Researcher: This site on nitrate reductase from Halomonadaceae is mostly helical, with charged side chains beside leucines and a tyrosine. A binder has to cover the greasy parts without burying charges unpaired. Our binder is a nanobody, numbered sequentially along its chain.

The target is: MFHDPENRILAWLHADPVRCEALELAERLGLADWCLAAGFVRNLVWDRLHGYAHSTPLNDIDLVYFDPDDDSESRDRDLEGYLNSVSRLPWSVKNQARMHERNGDAPYRSTSDAMTYWVERETAVGVRLDGREACRWCLPSA

The starting nanobody is: DVQLQESGGGLVQAGGSLRLSCAASGSFADSDDPGWWRQAPGKEREFVARIDSDGRTDLADSVKGRFTISIDSAENTLALQMNRLKPEDTAVYYCFALSHRLYWGQGTQVTVSS

Modeller: The structures and binding effects are all computed estimates, which experiments would have to confirm. Initially, the binder's Phe96, Leu98 and Leu102, all in the CDR3 loop, gather around target Tyr82, while its framework residues Trp37 and Phe47 rest against target Ser85. Salt bridges join binder Asp33 to target Arg28 and binder Arg101 to target Asp70.

Researcher: What does aspartate 54 to glycine do in the binder's CDR2?

Modeller: It is computed to be about neutral. Neither residue makes lasting contact with the target, so the lost charge has no partner to miss. Binder Trp37 picks up a contact with target Tyr82, but the starting sequence remains the working design.

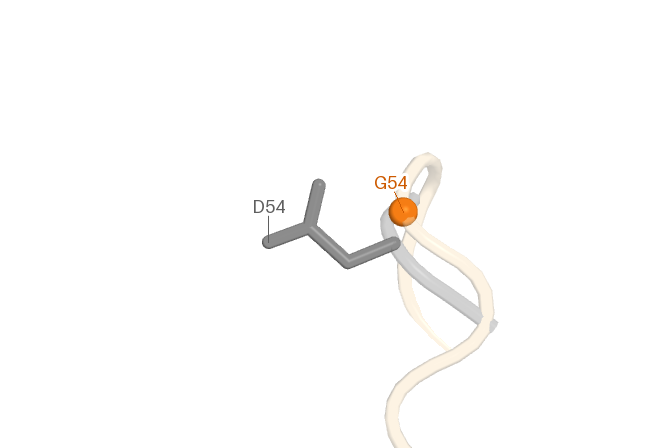
Aspartate 54 to glycine, with no target residue near enough to draw; close-ups show old side chains in gray, new ones in orange and target residues in blue. In every panel, a dashed line is a polar contact in that particular model; the text follows the consensus of the predictions, so the two can differ.

Researcher: What about combining aspartate 33 to tyrosine, aspartate 52 to glutamine, phenylalanine 96 to isoleucine and leucine 102 to arginine?

Modeller: That is expected to hurt badly, and the mutant cannot be placed reliably on the target. It removes the charge paired with target Arg28 and changes Phe96 and Leu102, which lie against target Tyr82. Asp52 in CDR2 only grazes Arg28. Putting arginine into a greasy contact could be costly, but no mutation can be singled out.

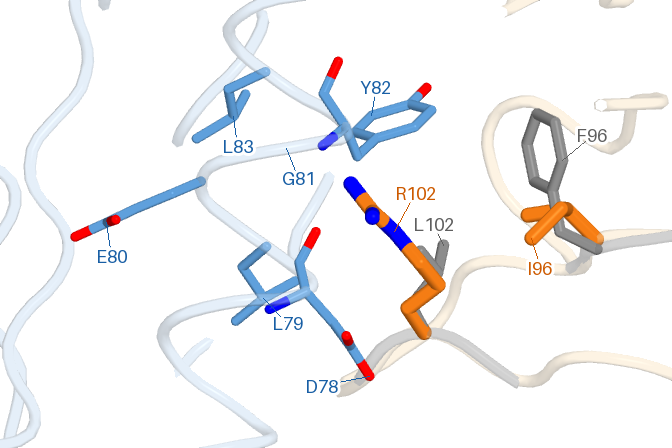
Leucine 102 to arginine and phenylalanine 96 to isoleucine, overlaid on the working design's pose near target Asp78, Leu79 and Tyr82.

Researcher: And threonine 57 to isoleucine, in CDR2?

Modeller: The mutation is computed to be unfavorable, and the binding pose becomes uncertain. Thr57 has no steady partner on the target, so the contacts don't explain this result.

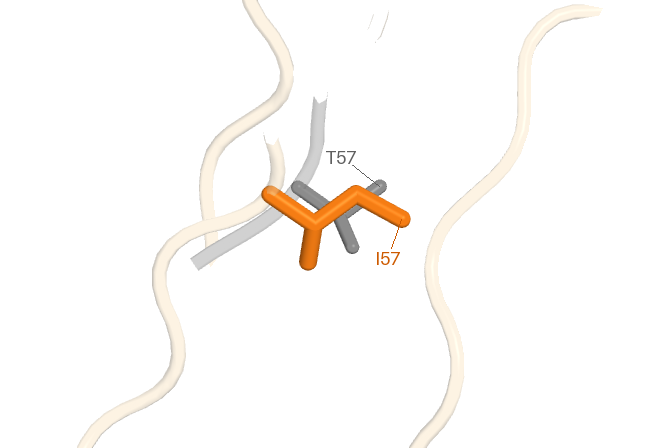
Threonine 57 to isoleucine, with no target residue within drawing range.

Researcher: How does histidine 100 to tryptophan fare in CDR3?

Modeller: It is expected to hurt a great deal. His100 sits against target Gly30, in a loop, and hydrogen-bonds to its backbone, while its own backbone bonds to target Arg75. With tryptophan, no dependable pose emerges. The larger double ring may be unable to keep that arrangement.

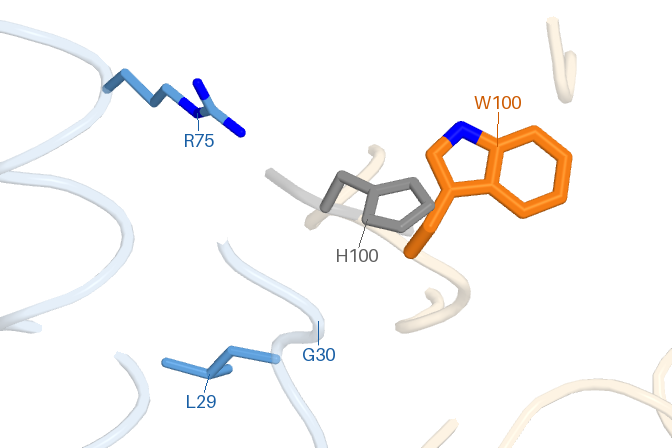
Histidine 100 to tryptophan, beside target Leu29, Gly30 and Arg75.

Researcher: What happens with leucine 98 to phenylalanine?

Modeller: This is computed to be strongly unfavorable. Leu98 nestles against target Leu29 and Tyr82, whereas the mutant has no convincing placement. Both side chains are hydrophobic, so the likely problem is shape: a broad, rigid ring may not fit where leucine does.

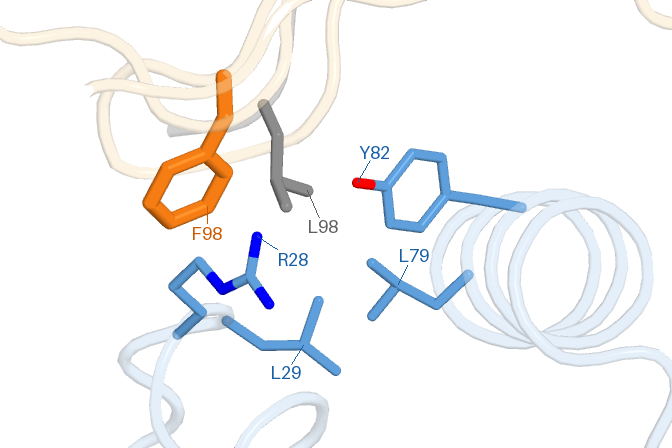
Leucine 98 to phenylalanine, superimposed on the working design's pose with target Arg28, Leu29, Leu79 and Tyr82.

Researcher: What about arginine 50 to valine, in CDR2?

Modeller: That mutation is expected to hurt severely. Arg50 lies close to the like charge of target Arg28, but it also leans on target Val86. Valine removes the repulsion, yet the pose is no longer well defined. Perhaps the arginine's reach matters more than the nearby charge.

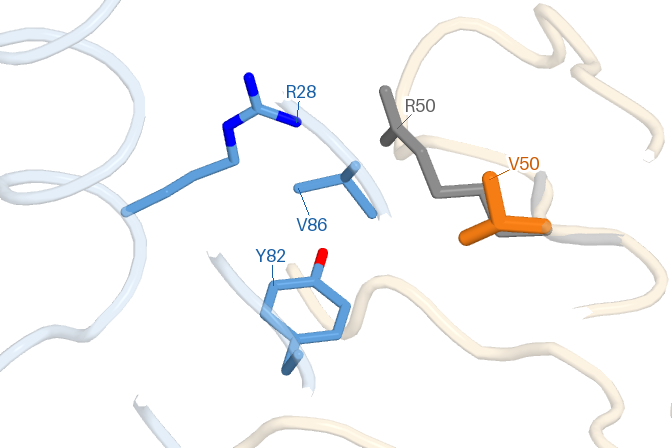
Arginine 50 to valine, overlaid on the working design's pose near target Arg28, Tyr82 and Val86.

Researcher: Suppose we pair arginine 101 to histidine with leucine 102 to glutamine.

Modeller: The pair is computed to be highly unfavorable. Arg101 bridges to target Asp70 and rests on Arg75, while Leu102 covers target Asp78 and Tyr82. Histidine is shorter and mostly uncharged, and glutamine is polar. Either could account for the mutant's failure to settle into a clear pose.

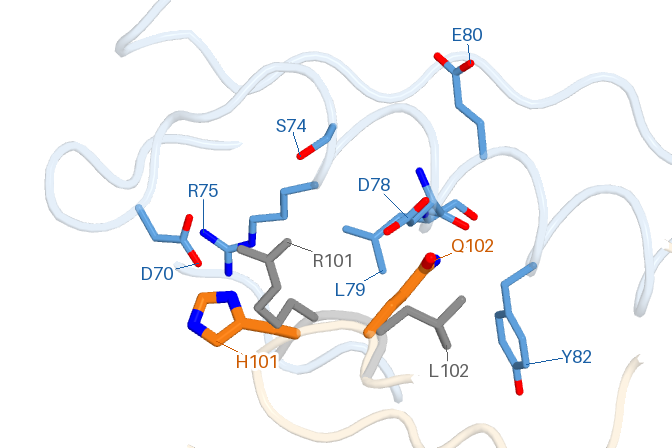
Arginine 101 to histidine and leucine 102 to glutamine, laid over the working design's pose by target Asp70, Arg75, Asp78 and Tyr82.

Researcher: Take aspartate 33 to tyrosine, arginine 50 to histidine, leucine 98 to glutamine and histidine 100 to phenylalanine together.

Modeller: They are expected to hurt greatly, leaving no trustworthy pose. The salt bridge to target Arg28 and the side-chain hydrogen bond to Gly30 lose the groups that form them. The residue reaching target Val86 is shortened, and an amide replaces the leucine against Leu29 and Tyr82. Their effects can't be separated.

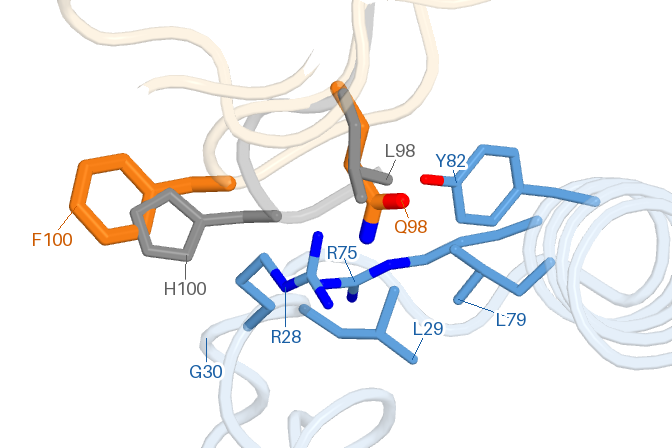
Histidine 100 to phenylalanine and leucine 98 to glutamine, overlaid on the working design's pose with target Leu29, Gly30, Arg75 and Tyr82.

Researcher: What does aspartate 33 to serine do alone?

Modeller: It is computed to be unfavorable. This CDR1 aspartate pairs with target Arg28, and with serine the binder's placement is doubtful. Serine is polar but shorter and neutral, which suggests that the carboxylate matters. The starting sequence is still the working design.

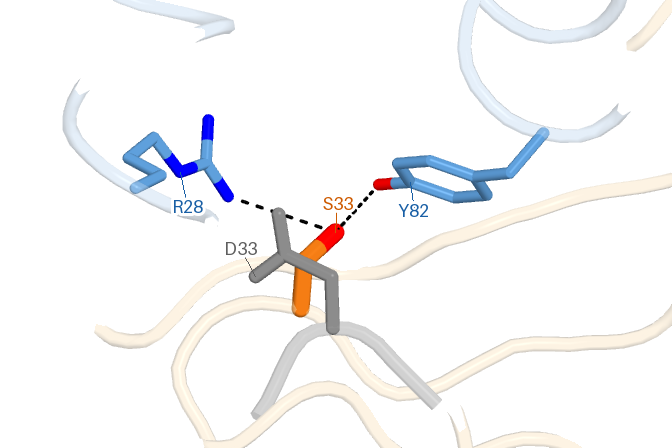
Aspartate 33 to serine, near target Arg28 and Tyr82.

Researcher: And phenylalanine 96 to leucine?

Modeller: This one is expected to help greatly, and it becomes the working design. Leucine lies against target Tyr82 as phenylalanine did, but the pose shifts. In the binder's framework, Trp37 now reaches Tyr82, Glu44 forms a salt bridge with target Arg77, and Arg45 meets target Asp78. Binder Arg50 escapes the like charge of Arg28, though His100 loses its hold on Gly30. The smaller side chain plausibly lets the framework settle closer to the helix carrying Tyr82.

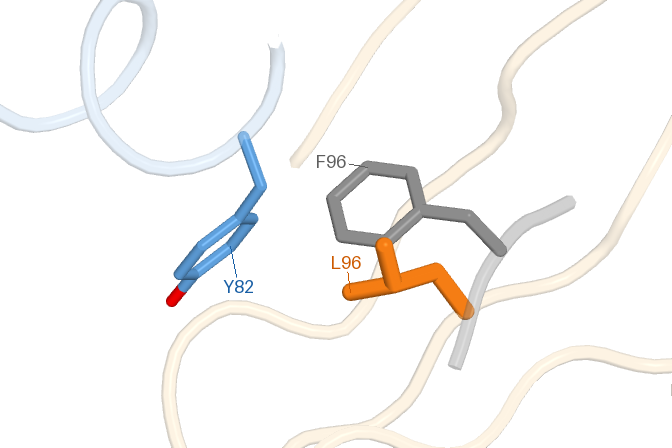
Phenylalanine 96 to leucine, against target Tyr82.

Researcher: From there, what about serine 31 to methionine with arginine 101 to glycine?

Modeller: Together they are computed to be favorable, and both join the working design. Position 31, in CDR1, has no stable target contact before or after. In the shifted pose, binder residue 101 bonds backbone to backbone with target Arg28, and glycine keeps that hydrogen bond. Shedding a positive charge near Arg28 or freeing the loop might help, but neither mutation is isolated.

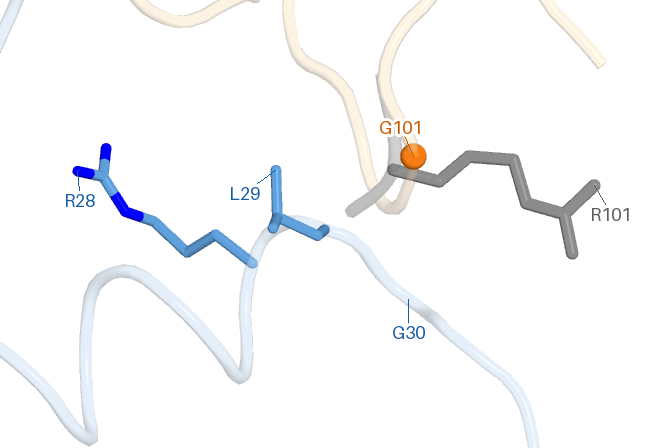
Arginine 101 to glycine, beside target Arg28, Leu29 and Gly30.

Researcher: How about proline 34 to threonine with histidine 100 to lysine?

Modeller: The pair is expected to make little difference, so neither is kept. Position 34, in CDR1, stays clear of the target, and lysine merely brushes target Arg28, as histidine does in this pose. Binder Asp32 comes to rest against Arg28, with no evident net benefit.

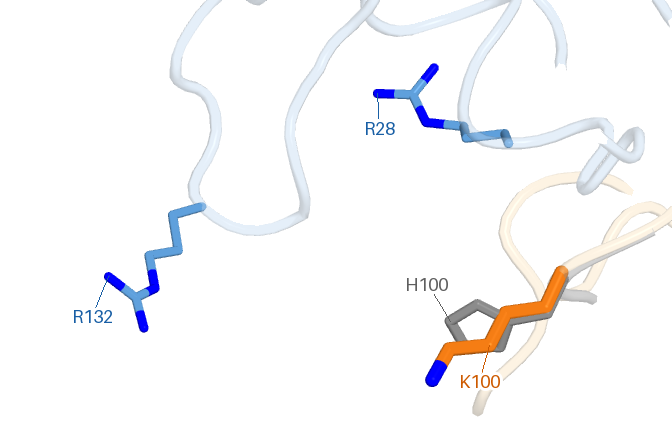
Histidine 100 to lysine, with target Arg28 and Arg132.

Researcher: What if proline 34 to threonine comes with arginine 56 to isoleucine, aspartate 58 to threonine and histidine 100 to tyrosine?

Modeller: That mutant is expected to help, and all its mutations enter the working design. Tyr100 lies against target Gly30, where the lack of a side chain can let a flat ring approach the backbone. Position 34 and the CDR2 positions 56 and 58 make no steady contacts either way. Binder Asp32 again meets Arg28, as it does in the neutral mutant with Thr34. Tyrosine is thus a plausible contributor, though the CDR2 mutations could matter too.

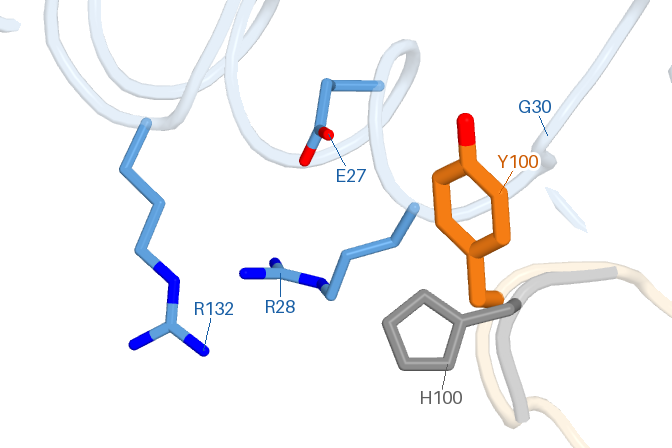
Histidine 100 to tyrosine, among target Glu27, Arg28, Gly30 and Arg132.

Researcher: Consider arginine 50 to serine, tyrosine 100 to glycine, glycine 101 to aspartate and leucine 102 to glutamine.

Modeller: The combination is computed to be very unfavorable, and its pose is unresolved. In the working design, Arg50 hydrogen-bonds to target Ser85, and Leu102 lies on target Leu79 and Tyr82. The mutant shortens the first and makes the second polar. It also strips the ring from Gly30 and adds a charge at the backbone link to Arg28. Any of these might be responsible.

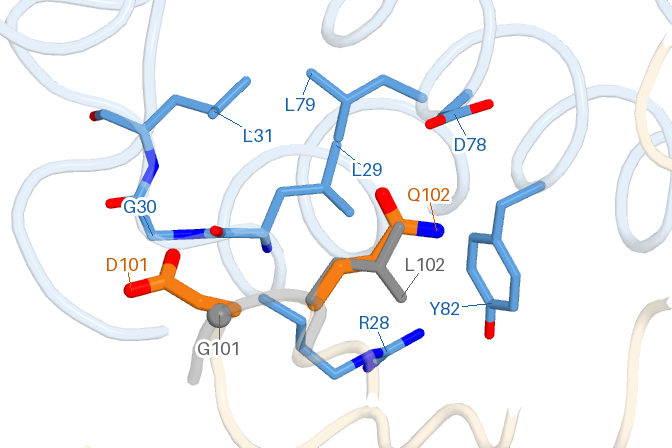
Leucine 102 to glutamine and glycine 101 to aspartate, superimposed on the working design's pose near target Arg28, Gly30, Leu79 and Tyr82.

Researcher: And aspartate 33 to isoleucine, leucine 98 to methionine, tyrosine 100 to histidine and glycine 101 to serine?

Modeller: These are expected to hurt considerably, with no reliable pose remaining. Asp33 now touches and hydrogen-bonds to target Tyr82, a bond isoleucine's side chain cannot make. Methionine reshapes the contact with target Arg28, Leu29 and Tyr82, histidine offers Gly30 a smaller ring, and serine may restrict the backbone that bonds to Arg28. The individual costs are unknown.

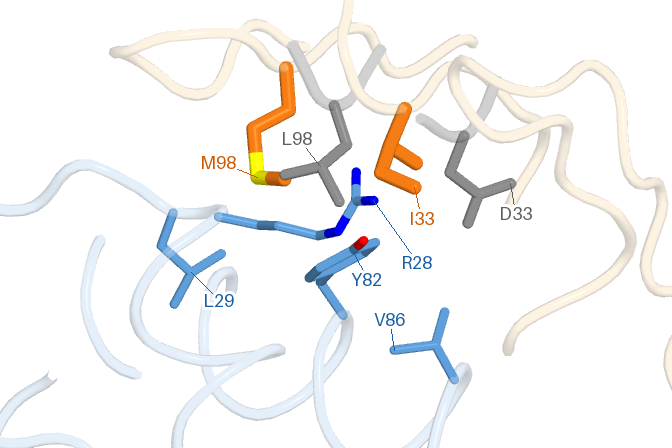
Leucine 98 to methionine and aspartate 33 to isoleucine, by target Arg28, Leu29, Tyr82 and Val86.

Researcher: What about threonine 57 to isoleucine with leucine 98 to proline?

Modeller: That is computed to be sharply unfavorable, and the binder finds no clear seat. Proline lacks leucine's reach toward target Arg28, Leu29 and Tyr82, and may distort CDR3. However, Ile57 is unfavorable by itself in the starting sequence, despite Thr57 lying off the interface, so proline may not be the only cause.

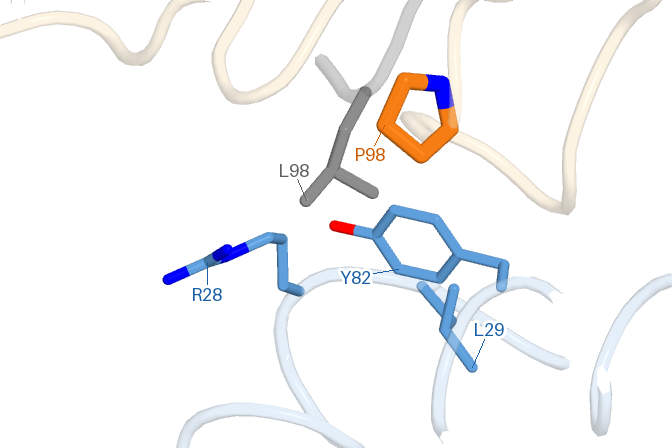
Leucine 98 to proline, near target Arg28, Leu29 and Tyr82.

Researcher: Which design is best overall, and what does this target want?

Modeller: The working design, carrying Met31, Thr34, Ile56, Thr58, Leu96, Tyr100 and Gly101, is computed to be far more favorable than the start, with a confidently predicted interface.

Its sequence is: DVQLQESGGGLVQAGGSLRLSCAASGSFADMDDTGWWRQAPGKEREFVARIDSDGITTLADSVKGRFTISIDSAENTLALQMNRLKPEDTAVYYCLALSYGLYWGQGTQVTVSS

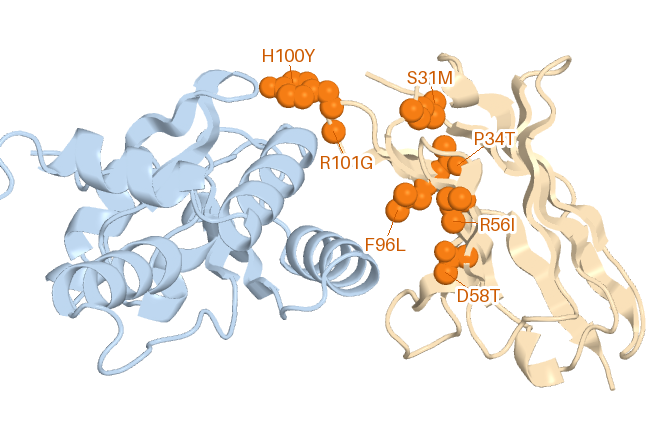
The final complex, with the target in pale blue, the binder in pale orange and side chains that differ from the start as orange spheres.

Modeller: The predictions favor surrounding target Tyr82 with well-fitted hydrophobic side chains: binder leucines at 96, 98 and 102, together with Trp37. Leucine at 96 is the one gain traced to a single mutation.

Around that core, they favor polar partners, with binder Asp33 bonding to Tyr82 and Arg50 to Ser85. In the framework, Glu44 and Arg45 pair with target Arg77 and Asp78, and Trp104 also rests on Asp78. Binder Tyr100 against target Gly30 and Gly101 bonding to the Arg28 backbone fit too, though both are supported only in combinations.

The predictions argue against phenylalanine at binder position 96 or 98 and, at least in the starting pose, tryptophan at 100. They also disfavor losing Asp33 or Arg50, placing isoleucine at 57 and, less certainly, putting polar side chains at 98 or 102.